# Shaping a minibinder for secondary thiamine-phosphate synthase enzyme

A tyrosine lies on a strand of secondary thiamine-phosphate synthase enzyme, close to a helix bearing an arginine and a methionine. This enzyme is the target for an 81-residue minibinder.

Target sequence: MLFLFIQHTSAALTINENFDSDVRRDMDMALDNIVPESLNWRHTDEGPEDSVSHTKTSLVGSSISIPITDGQLNLGTWQGIYLTEFRHAPHTRKIVATILS

Starting binder: QTFFAIIDLRILEEISAGHKLLSIALEQLEYDEEEEQPTKYKMEVVFEYEDDDDDDDDIKEIWQTYIMTPDGAELIEYEER

Backbone model:
Amino acid sequence: MLFLFIQHTSAALTINENFDSDVRRDMDMALDNIVPESLNWRHTDEGPEDSVSHTKTSLVGSSISIPITDGQLNLGTWQGIYLTEFRHAPHTRKIVATILS
Amino acid sequence: QTFFAIIDLRILEEISAGHKLLSIALEQLEYDEEEEQPTKYKMEVVFEYEDDDDDDDDIKEIWQTYIMTPDGAELIEYEER
């Protein structure tokens, strides 16, 4: 079992379709509708795109786990593992991993 | 927001070889202001393995460096440390 954990509060991890890029474009549109910058955010020191990033991170999630079978990640054909970057300004993102047998 | 696939076939090969994935670090290299999206990342992937052939009993590391774009990943550096 592979566990991935992102050590940030403004970027997330997800598993989604790796074939049709329109799926990710639809996710982008949908997340902006669920968590719009237009809400009356109180955390605004780094601008509105940062304000929404924290809620989006909690909704998408900071960790994922993938089964390992016969030394290989047991992913479906259409599954990719993705960093979801919510910030516009440059950031370095650290993901840590643990493999449990 | 931007979605970057972070698991490459070469990362899968290291896991299959029994090397322990420790971390993935991504540094944004390019940003498209018109599309409001990052367009290029440097990705550093670190694995660990125990070298049984050495009397030091040291943990060895494998470092892989990629350039990530929407079109895919390119391995640009492979280093054992």

All structures and binding effects described here come from computer prediction, not from laboratory measurement. Each round makes substitutions in the template, the best binder so far, and is compared with it.

## The N-terminus and the second strand

What does Q1N/I24Y/A25Q do to the starting binder? It is predicted to be deleterious. In the template, binder Gln1 hydrogen-bonds to target Asp28 and Lys56, while binder Ile24 pairs its backbone with target Ile95. The variant cannot be placed reliably, so its contacts offer no explanation.

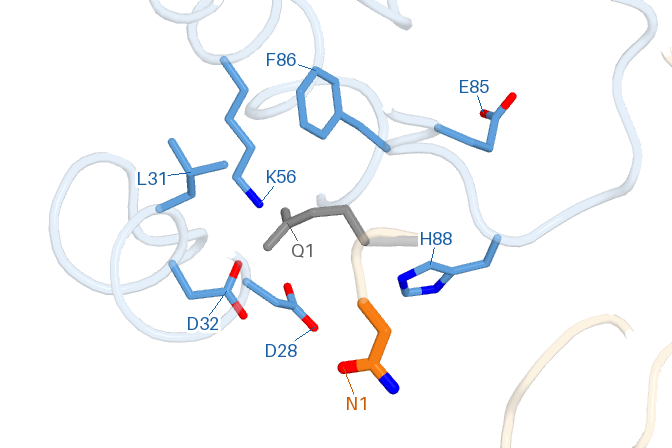
Q1N near target Asp28, Lys56 and Phe86, with the old side chain gray, the new one orange and target residues blue. Each close-up shows one of several predicted models, with close polar atoms joined by dashes; only those that persist from model to model count as bonds in the text.

How does Q1Y/L12T/I24E fare? Predicted affinity falls sharply, again without a trustworthy binding mode. Binder Leu12 normally rests against target Leu73, and threonine offers less nonpolar surface, but any of the substitutions could be responsible.

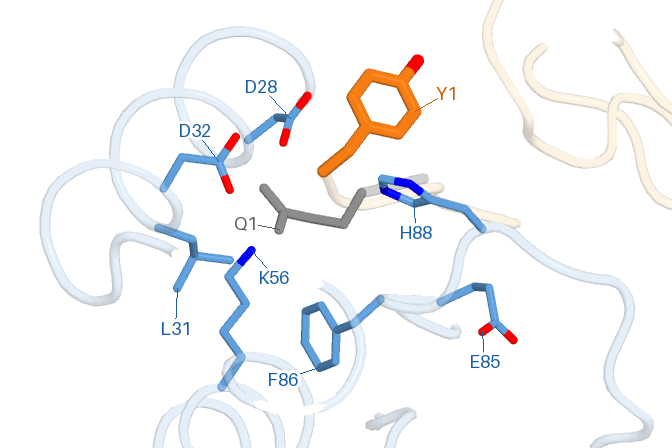
Q1Y near target Asp28, Leu31 and Lys56.

What about I24D/A25W/Y31T? It is predicted to bind worse, and its position is uncertain. It replaces binder Tyr31, which leans on target His88, and puts aspartate, a poor strand former, opposite target Ile95. That may disturb the backbone pairing, though nothing isolates the effect. The starting binder remains the template.

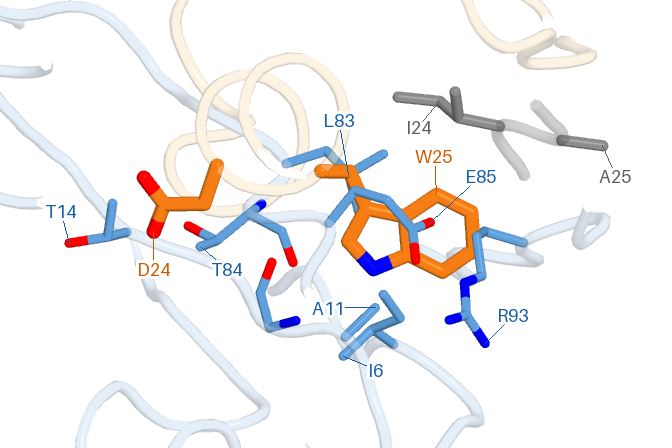
I24D/A25W laid onto the earlier design's pose, near target Leu83, Glu85 and Arg93.

## The first strand

What happens with F3K alone? It is expected to enhance affinity greatly, and becomes the template. Binder Phe3 had occupied a patch formed by target Arg24, Met27, Tyr82 and Thr84. Lys3 instead lies against target Glu85, pairs with its backbone and hydrogen-bonds to the backbones of target Arg87 and His88.

The strand slides by one residue, so binder Phe4 inherits the patch. The gain plausibly comes from this new register, which keeps a ring beside target Tyr82 while giving the long, positive lysine polar partners.

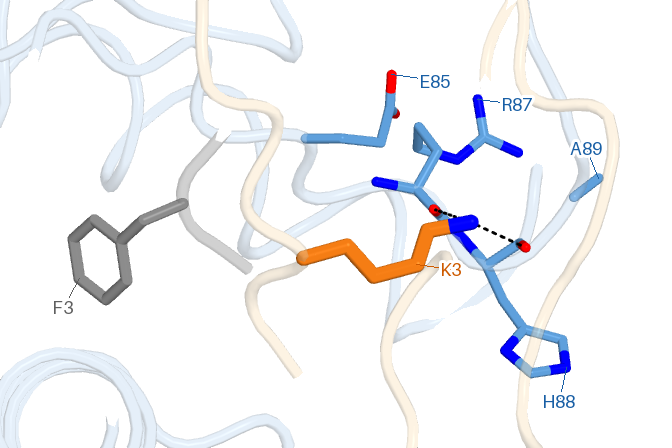
F3K near target Glu85, Arg87 and His88, with the old binder laid onto the new pose.

How does F4L/I7R/L22F compare? It scores far below the template and yields no dependable complex. Besides removing the Phe4 ring, it alters binder Ile7 and Leu22, which pair with target Ile81 and Ala97. Arginine seems a poor partner for nonpolar Ile81, but its share of the loss is unknown.

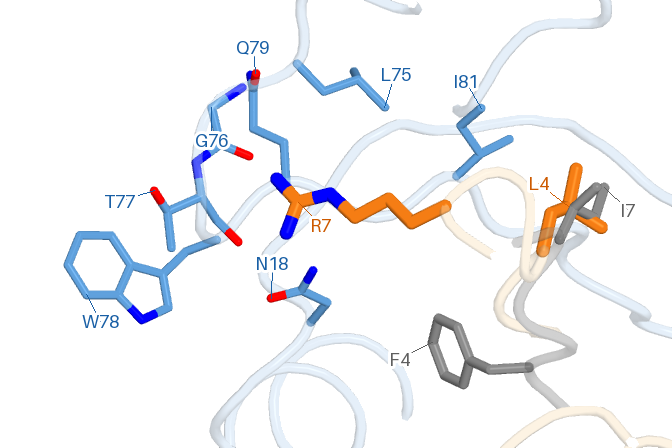
F4L/I7R laid onto the earlier design's pose, near target Trp78, Gln79 and Ile81.

And F4N by itself? Predicted affinity drops steeply. Binder Asn4 keeps contact with target Arg24 but loses target Met27, Tyr82 and Thr84. In this template, the small polar amide apparently cannot cover the surface that the ring does, so Phe4 stays.

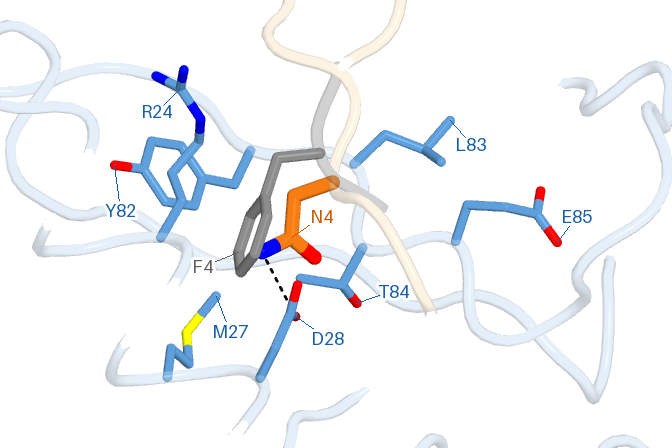
F4N beside target Arg24, Met27, Tyr82 and Thr84.

## The second strand and the loops

What follows from K20Y? The variant is predicted to bind worse. Binder Lys20 only grazes target Ile99, whereas tyrosine settles against it and target Ser101. However, the binder moves, and its Lys3 and Leu9 lose their links to target Arg87 and Leu73. The local gain may cost a better fit elsewhere.

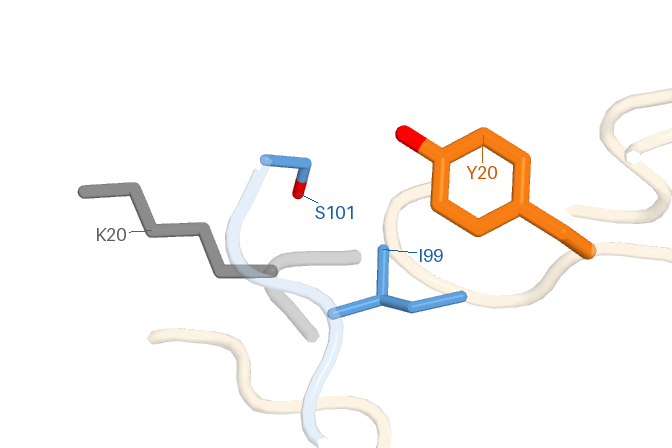
K20Y near target Ile99 and Ser101, with the old binder laid onto the new pose.

What is the effect of R10N/S23M/Q28E? The set is predicted to be beneficial and is carried forward. Binder Arg10 had hydrogen-bonded to the backbone of target Gln79; Asn10 instead touches target Leu73 and bonds to its backbone. Binder Met23 reaches along target Lys94, which serine hardly met, and binder Glu28 keeps glutamine's contact with target Pro90. Methionine suits the hydrocarbon stem of a lysine, but the credit cannot be divided.

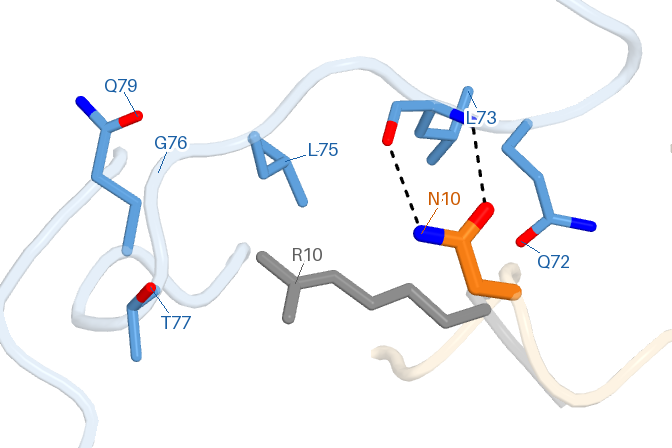
R10N near target Gln72, Leu73 and Gln79.

What does E35D change? It is predicted to be neutral and is not kept. Binder Glu35 forms a salt bridge with target Arg25, which the shorter aspartate scarcely reaches. This loop interaction seems to contribute little.

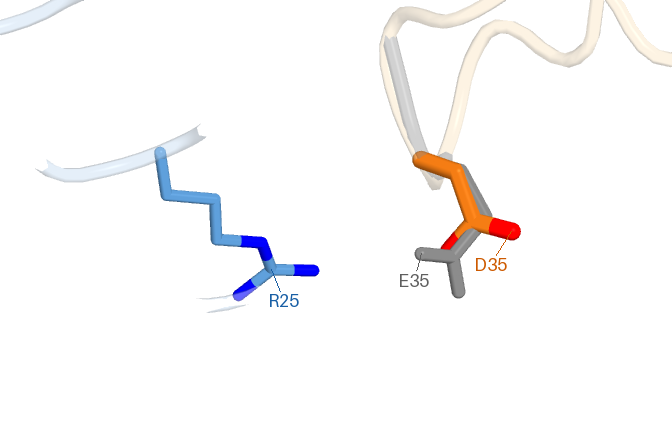
E35D beside target Arg25.

Where does F4Q/N10E/T69G land? It is expected to reduce affinity severely. Binder Gln4 still touches the same target residues as phenylalanine, though with a polar group. Binder Glu10 loses target Leu73, and binder position 69 has no lasting contact before or after. Poorer chemistry at the Tyr82 patch is one possible cause among these.

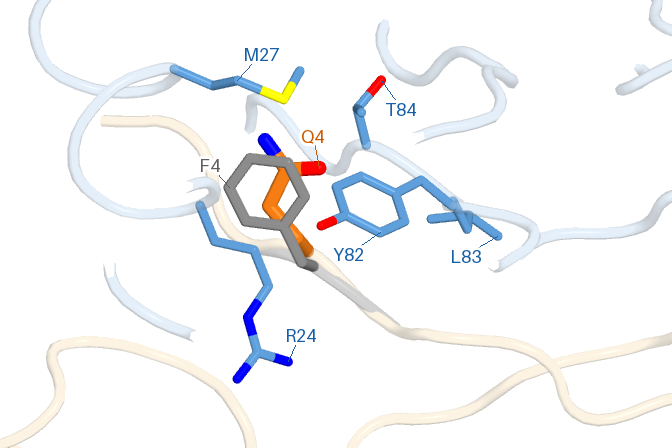
F4Q among target Arg24, Met27, Tyr82 and Thr84.

## Opposite target Leu83 and Ile95

How does I24L/A25I/L26I perform? Predicted affinity rises, and this becomes the template. Binder Leu24 keeps the backbone pairing with target Ile95 and adds side-chain contact, while binder Ile25 stays at the fringe. Binder Ile26, like the leucine before it, touches target Leu83 and pairs with target Arg93. Elsewhere, binder Ile15 gains target Ile99 and binder Asn10 loses target Leu73. The nonpolar surfaces may now fit more closely overall.

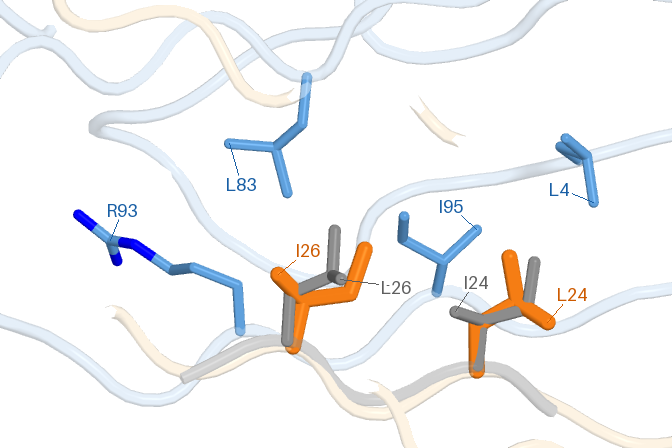
L26I/I24L near target Leu83, Arg93 and Ile95.

What if I26L restores the earlier leucine? The variant scores below the template, so Ile26 stays. Binder Leu26 still pairs with target Arg93 but no longer meets target Leu83. With these neighbours, isoleucine's branch near the backbone probably fits better, and such branching also favors strands.

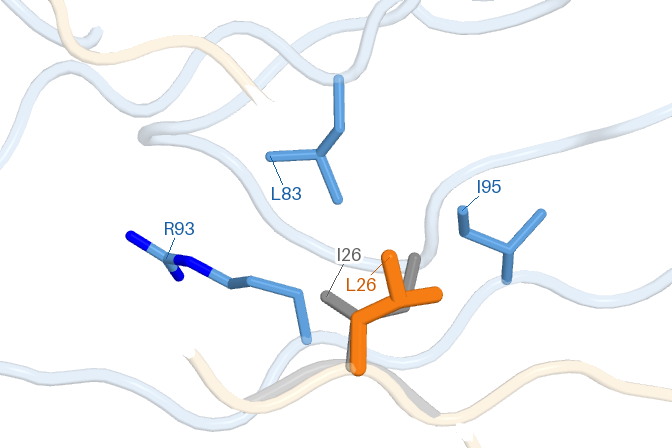
I26L near target Leu83, Arg93 and Ile95.

## The N-terminal segment and its neighbours

What comes of Q1G/F4N/K20Q? It is predicted to be neutral, and the template stands. Binder Gly1 makes a backbone hydrogen bond to target Asp32, which Gln1 only brushed. Binder Asn4 loses target Met27 but keeps the rest of the patch and hydrogen-bonds to target Thr84. Binder Gln20, replacing an unengaged lysine, touches target Thr98 and bonds to the backbone of target Ile99. These new bonds may offset the missing ring, so the cost of F4N seems to depend on context.

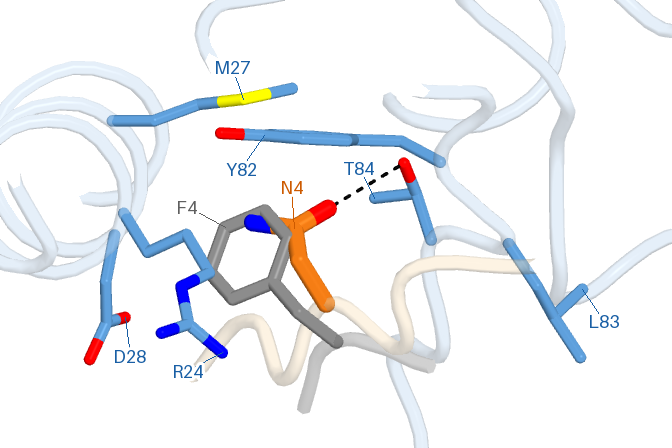
F4N near target Arg24, Tyr82 and Thr84.

How does F4V/L21F/L24I turn out? It scores about level with the template and is not adopted. Binder Val4 retains only target Arg24 and Tyr82, while binder Phe21 extends from target Ala97 to target Leu2 and Ile99. Binder Ile24 engages target Ile95 just as leucine does. Extra coverage in one place may balance the loss in another.

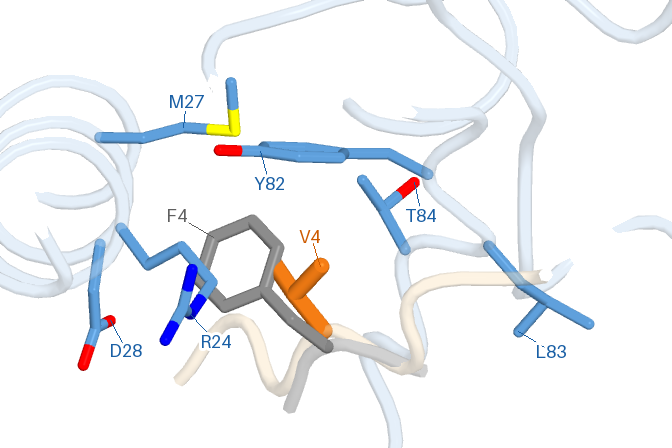
F4V near target Arg24, Met27 and Tyr82.

What does Q1G do on its own? It is expected to reduce affinity. Binder Gly1 again bonds to target Asp32, but binder Lys3 loses its bond to target Arg87, and binder Leu12 and Ile15 leave target Gly71 and Ile99. The contacts do not show why removing such a loosely held side chain has these effects.

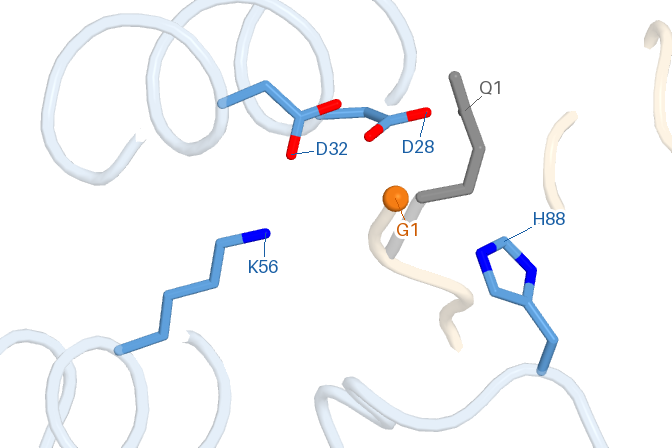
Q1G near target Asp28, Asp32 and His88.

What about Q1R/A5W/I6M? The combination is predicted to be deleterious. Binder Arg1 only skims target Asp28 and Asp32, despite their opposite charge. Binder Trp5 keeps the pairing with target Leu83 and adds side-chain contact there and at target Glu85, while binder Met6 stays against target Tyr82. The binder's links to target Arg87, Gly71 and Ile99 through Lys3, Leu12 and Ile15 lapse, perhaps because added bulk unsettles the fit.

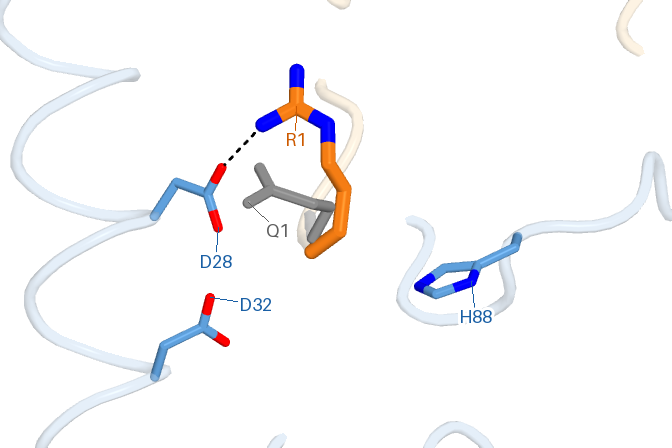
Q1R near target Asp28, Asp32 and His88.

## The rim near target Thr92

What difference does E27D make? Predicted affinity is essentially unchanged, so it is not kept. Binder Glu27 hardly meets target His91 and Thr92, whereas aspartate lies against Thr92 and hydrogen-bonds to it. At this rim, such a bond may merely replace one with water.

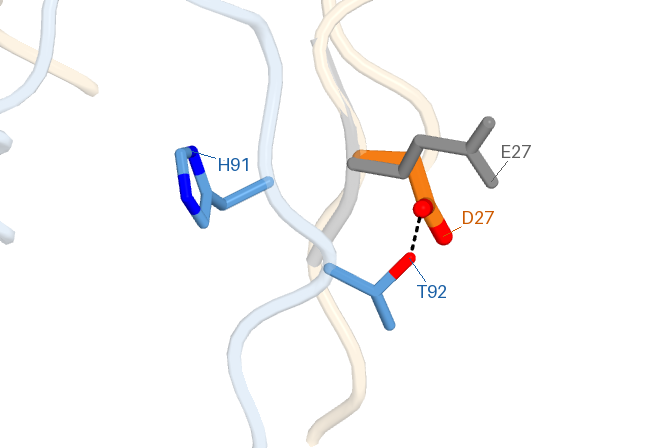
E27D beside target His91 and Thr92.

## What this target wants

The best design overall comes from the eleventh round and carries F3K/R10N/S23M/I24L/A25I/L26I/Q28E. It scores far above the starting binder, and its interface is modelled with confidence.

Final binder: QTKFAIIDLNILEEISAGHKLLMLIIEELEYDEEEEQPTKYKMEVVFEYEDDDDDDDDIKEIWQTYIMTPDGAELIEYEER

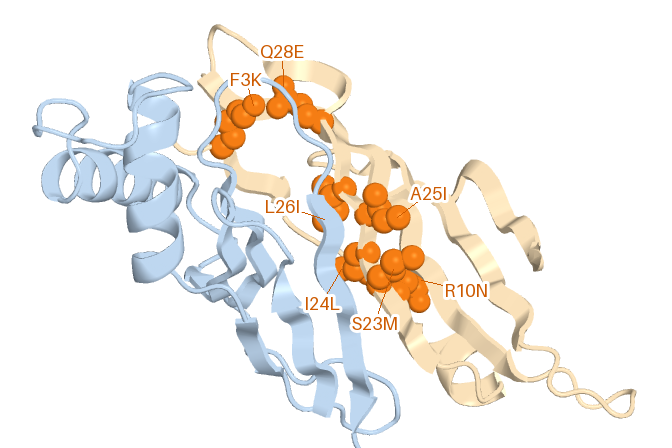
The whole final complex, with the target pale blue, the binder pale orange and side chains that differ from the start as orange spheres.

The predictions favor a binder that pairs backbones with two target strands. Binder positions 3, 5 and 7 meet target Glu85, Leu83 and Ile81, while binder positions 22, 24 and 26 meet target Ala97, Ile95 and Arg93.

On the binder's first strand, they favor lysine at position 3, reaching the backbones of target Arg87 and His88, and phenylalanine at position 4, covering the Tyr82 patch. Smaller residues at 4 break even only alongside other substitutions. On the second strand, they favor isoleucine at 26 against target Leu83, with either leucine or isoleucine at 24. Nonpolar contacts from binder Leu9, Ile11, Leu12, Ile15, Leu21 and Met23 complete the modelled fit.

The predictions argue against lone substitutions to glycine at binder position 1, asparagine at 4 or tyrosine at 20. Polar residues at 24 appear only in combinations that score poorly. Polar adjustments at 27 and 35 make little predicted difference, and a new contact is of doubtful value when it displaces others.